# Nanobody variants against ribosomal protein uL23

The target is uL23, a protein of the large ribosomal subunit. The site combines helical surfaces with a strand near the N terminus and adjoining loops.

Target sequence: MDIHRVLVKPTITEKSTLLQESGKYTFQIALGANKVEVKQAVETNFGVTVLDVNITKLRGKKKRYGPRIKQRPDIKKAVVTLQQGDRINLVEGL

Starting binder, a nanobody of 118 residues: QVQLVESGGGLVQPGGSLRLSCAASGFTFEDSPMTWVRQAPGKGPEWIAVIGMKGSYLRTDSTKGRFTISRDNAKNTLYLQMTSLKPEDTALYYCAKKSPFYTGFDYRGPGTQVTVSS

Numbering runs sequentially along each chain, without an antibody scheme. All structures and changes in binding described here come from prediction, not experiment.

At the start, the binder's CDR3 lies along target L7 to P10 and also touches H4, R5, F27, N45 and F46. CDR1 meets target N45, while CDR2 reaches target I3, H4, Q40 and T44 to G47. Framework residue W47 rests on target I3 and H4. Each round is compared with the parent sequence, the best design up to that point.

## Round 1: G to N at position 52

With G to N at position 52, in CDR2, the modelled interface improves. Glycine only grazes target T44 and N45, whereas asparagine packs against T44, plausibly filling unused space. Nearby, binder T35 gains a hydrogen bond to target H4, although binder M53 loses its backbone bond to target N45. The edit is carried forward.

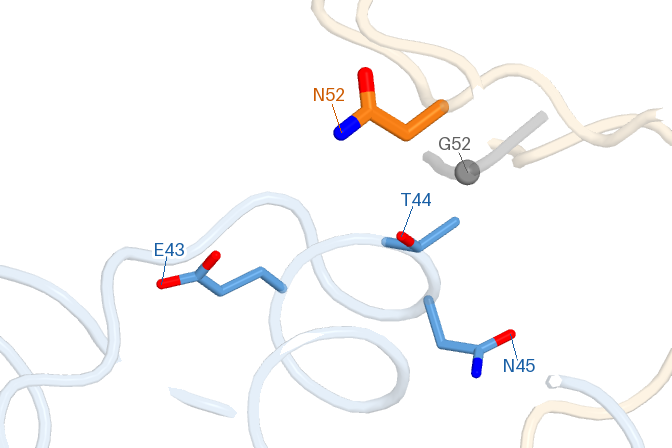
G to N at position 52 beside target E43, T44 and N45, with the old side chain gray, the new one orange and target residues blue. In every panel, a dashed line is a polar contact in that particular model; the description keeps to bonds found in a majority of the models.

## Round 2: K to H at position 98, S to D at position 99

K to H at position 98 and S to D at position 99, both in CDR3, are together strongly disfavored by the calculation. In the parent sequence, K98 rests on target H4 and S99 brushes target N45. The variant has no reliable pose. The pair shortens a flexible side chain and makes the loop more negative, but the effects cannot be separated.

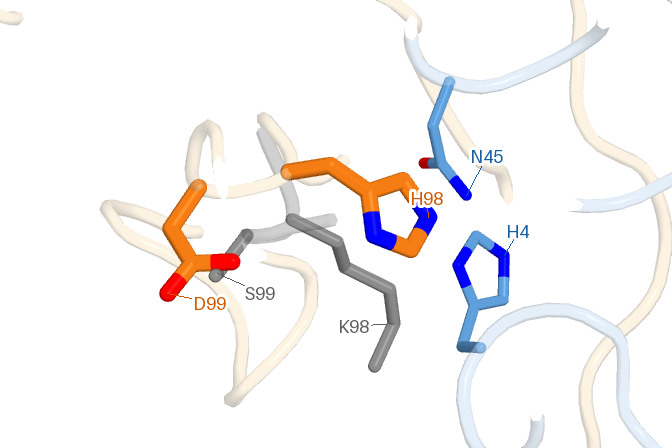
K to H at position 98 and S to D at position 99, laid onto the parent pose near target H4 and N45.

## Round 3: M to F at position 53

M to F at position 53 is predicted to destabilize the complex greatly. This CDR2 methionine lies against target F46 and G47, and with phenylalanine the binder cannot be placed confidently. A rigid ring may fail to follow a surface that a flexible chain fits.

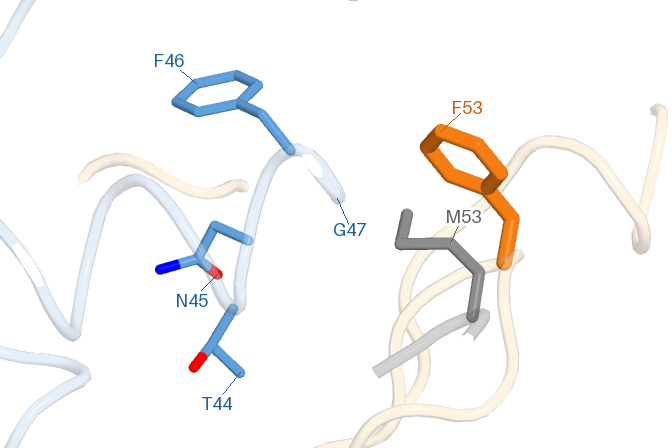
M to F at position 53, with target T44 to G47.

## Round 4: L to W at position 58

The modelled interface deteriorates with L to W at position 58, in CDR2. Tryptophan keeps leucine's contact with target I3 and adds D2. However, binder P33 loses target N45, and binder T35 loses its hydrogen bond to target H4. The bulky ring seems to gain local contact at CDR1's expense.

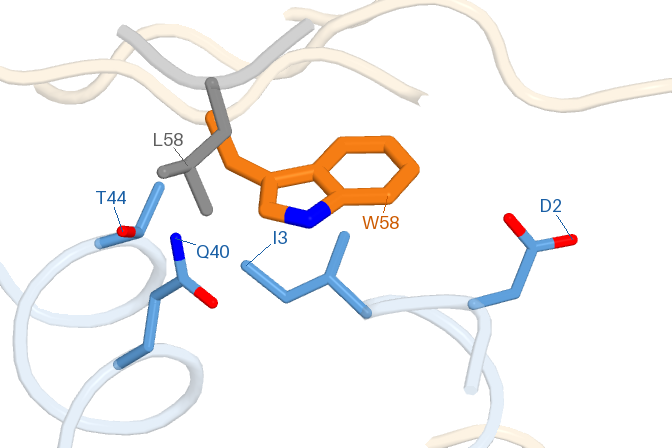
L to W at position 58, with target D2, I3, Q40 and T44.

## Round 5: N to F at position 52

The calculation strongly disfavors N to F at position 52. Asparagine sits against target T44, while the phenylalanine variant finds no dependable binding mode. Since glycine and asparagine both fit, the space is probably too tight for a ring.

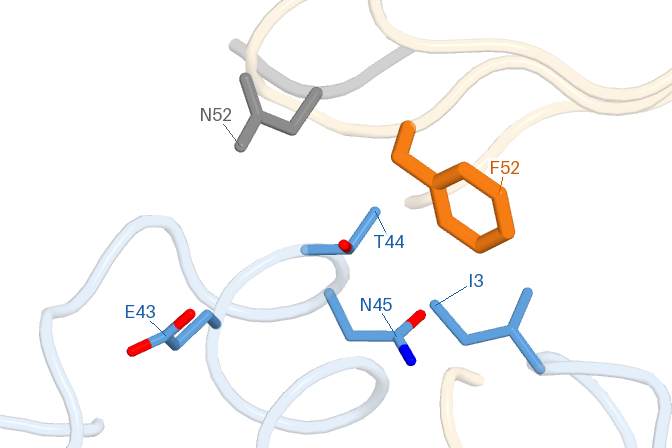
N to F at position 52, with target I3 and E43 to N45.

## Round 6: N to Y at position 52, F to M at position 101

Combining N to Y at position 52 with F to M at position 101 makes the modelled interface deteriorate sharply. The pose becomes uncertain. One edit puts a ring beside target T44. The other removes the CDR3 ring that nestles among target L7, V8, K9, P10, F27 and F46, a largely nonpolar patch. Either could be responsible.

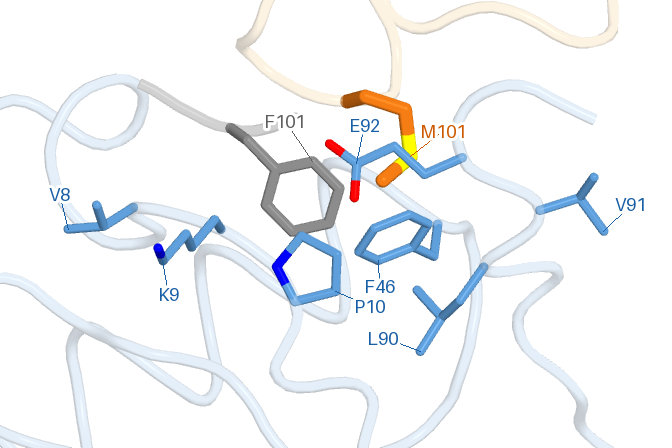
F to M at position 101, laid onto the parent pose, with target residues including V8, K9, P10 and F46.

## Round 7: P to N at position 33

P to N at position 33, in CDR1, is heavily disfavored by the calculation. Proline packs against target N45, and no trustworthy pose emerges without it. Its ring may supply both a compact contact and a restraint on loop shape that asparagine lacks.

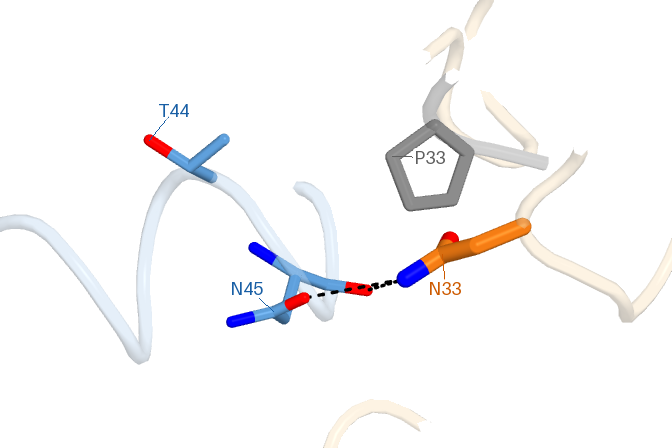
P to N at position 33, with target T44 and N45.

## Round 8: M to N at position 53

With M to N at position 53, the modelled interface deteriorates greatly. Asparagine hardly reaches target F46 and G47, which methionine covers, and binder T103 loses its backbone hydrogen bond to target V8. Together with round 3, this suggests a need for nonpolar length as well as flexibility.

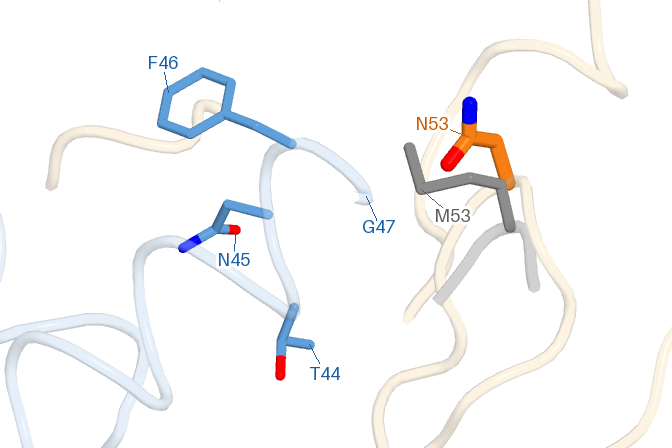
M to N at position 53, with target T44 to G47.

## Round 9: L to I at position 58, T to Y at position 103

L to I at position 58 plus T to Y at position 103 is predicted to destabilize the complex severely. In the parent sequence, L58 touches target I3, and T103 in CDR3 hydrogen bonds to the backbone of target V8 through both its backbone and its side chain. Tyrosine's hydroxyl probably lies too far out to do the same, but the variant has no reliable pose and neither edit is isolated.

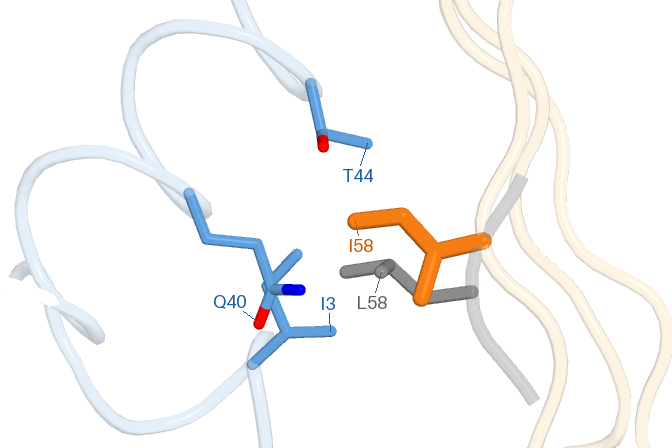
L to I at position 58, with target I3, Q40 and T44.

## Round 10: P to Y at position 100

P to Y at position 100 is strongly disfavored by the calculation. This CDR3 proline rests on target N45 and F46, whereas tyrosine leaves the binder's placement unresolved. Added bulk or a looser backbone could disturb the neighboring binder F101.

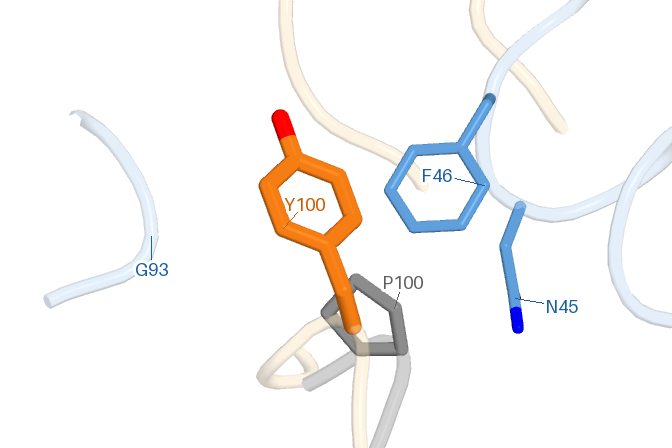
P to Y at position 100, with target N45, F46 and G93.

## Round 11: Y to L at position 102

Y to L at position 102, in CDR3, is predicted to stabilize the complex. Leucine gives up tyrosine's hydrogen bond to target R5 but keeps the packing there and the backbone bond to target L7. It adds both packing and a backbone hydrogen bond with target V8. Closer pairing with the strand apparently outweighs the lost polar contact. The edit joins the parent sequence.

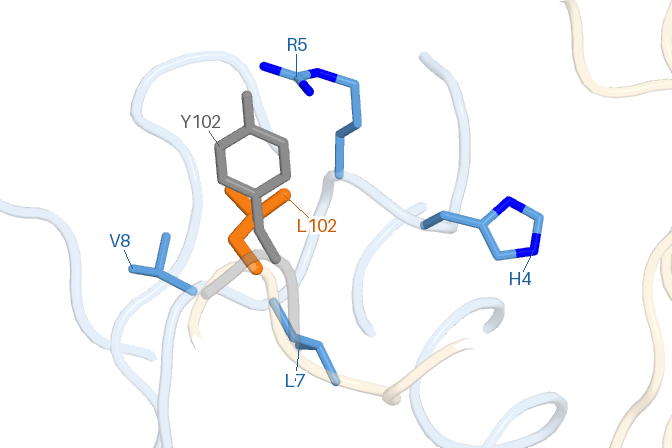
Y to L at position 102, with target H4, R5, L7 and V8.

## Round 12: P to I at position 100, L to Y at position 102

After P to I at position 100 and L to Y at position 102, the modelled interface deteriorates sharply. No pose can be assigned with confidence. Restoring tyrosine undoes round 11, but earlier designs hold a pose with it. Suspicion therefore falls mainly on losing the proline against target N45 and F46.

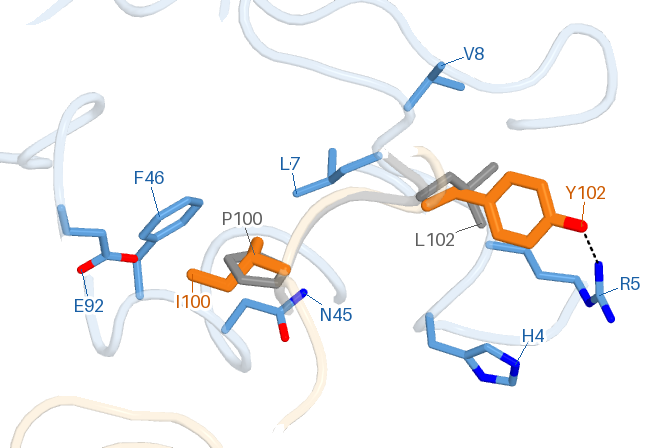
P to I at position 100 and L to Y at position 102, with target residues including R5, V8, N45 and F46.

## Round 13: T to M at position 103

The calculation disfavors T to M at position 103. Methionine retains the backbone pairing with target V8 and reaches target K9, but lacks threonine's hydroxyl for bonding to the V8 backbone. Binder L102 also stops packing on V8. The extra reach seems a poor exchange.

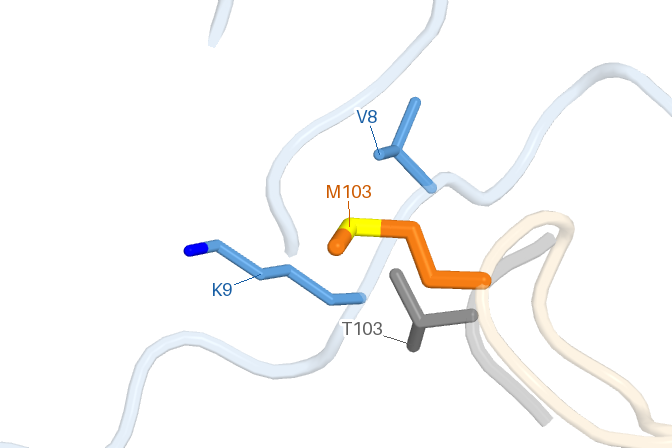
T to M at position 103, with target V8 and K9.

## Round 14: T to H at position 35, F to Y at position 105

T to H at position 35 together with F to Y at position 105 is favored by the calculation. In CDR1, threonine's hydrogen bond and packing with target H4 give way to glancing contact with target I3 and H4. Position 105, in CDR3, makes no steady target contact with either residue. Binder N52 gains a hydrogen bond to the backbone of target T44, so the benefit may be indirect, as the edited residues' own contacts do not explain it. Both edits are kept.

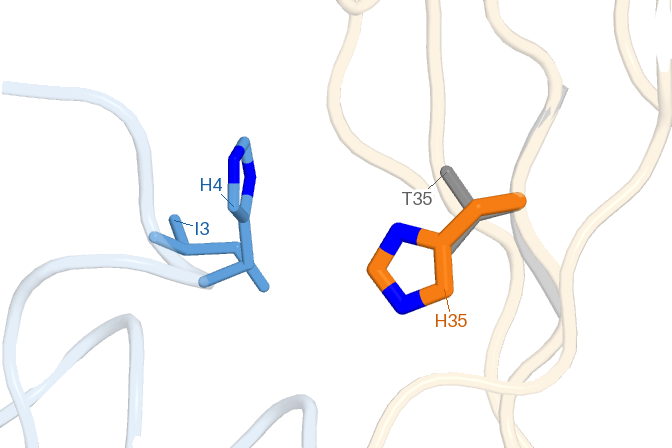
T to H at position 35, with target I3 and H4.

## Round 15: K to L at position 54

K to L at position 54, in CDR2, is predicted to destabilize the complex greatly. Lysine lies against target G47 and hydrogen bonds to its backbone. Leucine's side chain cannot donate that bond, which may be why the pose shifts. It only skims target G85 and R87, and binder W47 and V50 lose contact with target H4 and I3, respectively.

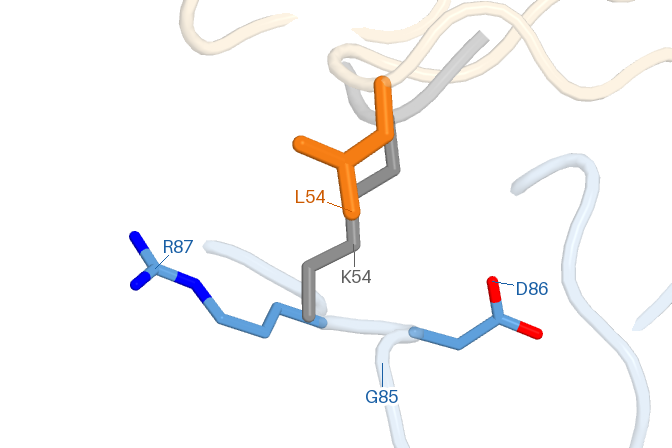
K to L at position 54, with the old binder laid onto the new pose near target G85, D86 and R87.

## Round 16: K to R at position 54, F to Y at position 101

With K to R at position 54 and F to Y at position 101, the modelled interface deteriorates severely. The binder adopts a different pose. The bond to target G47 is gone, and arginine sits near the like-charged target R87. Tyrosine merely brushes target V8 and K9, leaving the patch that phenylalanine fills. Charge repulsion and the cost of burying a hydroxyl are both plausible causes.

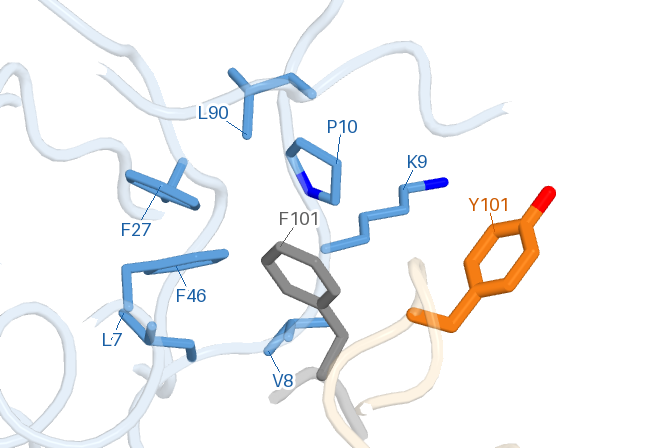
F to Y at position 101, with target L7 to P10, F27, F46 and L90.

## The resulting design

The best design is that of round 14, carrying G to N at position 52, Y to L at position 102, T to H at position 35 and F to Y at position 105. The calculation strongly favors it over the start, and its interface is predicted with confidence.

Final sequence: QVQLVESGGGLVQPGGSLRLSCAASGFTFEDSPMHWVRQAPGKGPEWIAVINMKGSYLRTDSTKGRFTISRDNAKNTLYLQMTSLKPEDTALYYCAKKSPFLTGYDYRGPGTQVTVSS

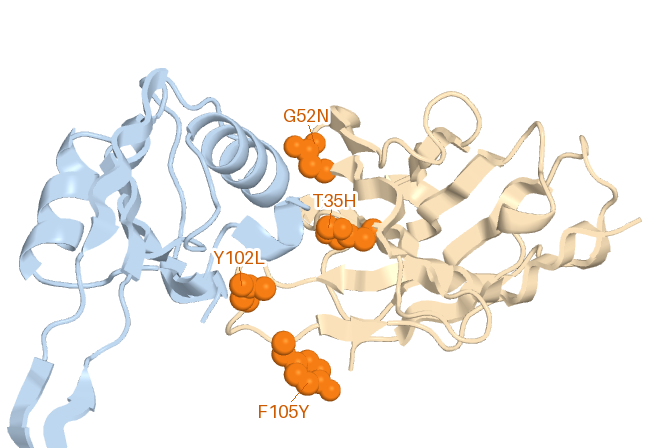
The final complex, with the target pale blue, the binder pale orange and side chains that differ from the start as orange spheres.

## What this target wants from a binder

The predictions favor a CDR3 that pairs its backbone with target L7 and V8. Binder F101 supplies a nonpolar ring for the patch around target P10, F27 and F46, flanked by a compact P100, an aliphatic L102 and the short hydroxyl side chain of T103.

Along target E43 to G47, they favor a binder with proline at position 33, a small hydrogen-bonding asparagine at 52, flexible nonpolar methionine at 53 and lysine at 54 to reach the target backbone. Binder W47, V50, L58 and K98 cover the region around target I3 and H4. Binder H35 and Y105 are supported only as a pair.

The predictions argue against aromatic rings at binder positions 52, 53, 58 and 100, a short polar residue at 53, replacing either interface proline, and removing the side-chain hydrogen bond donors at 54 and 103.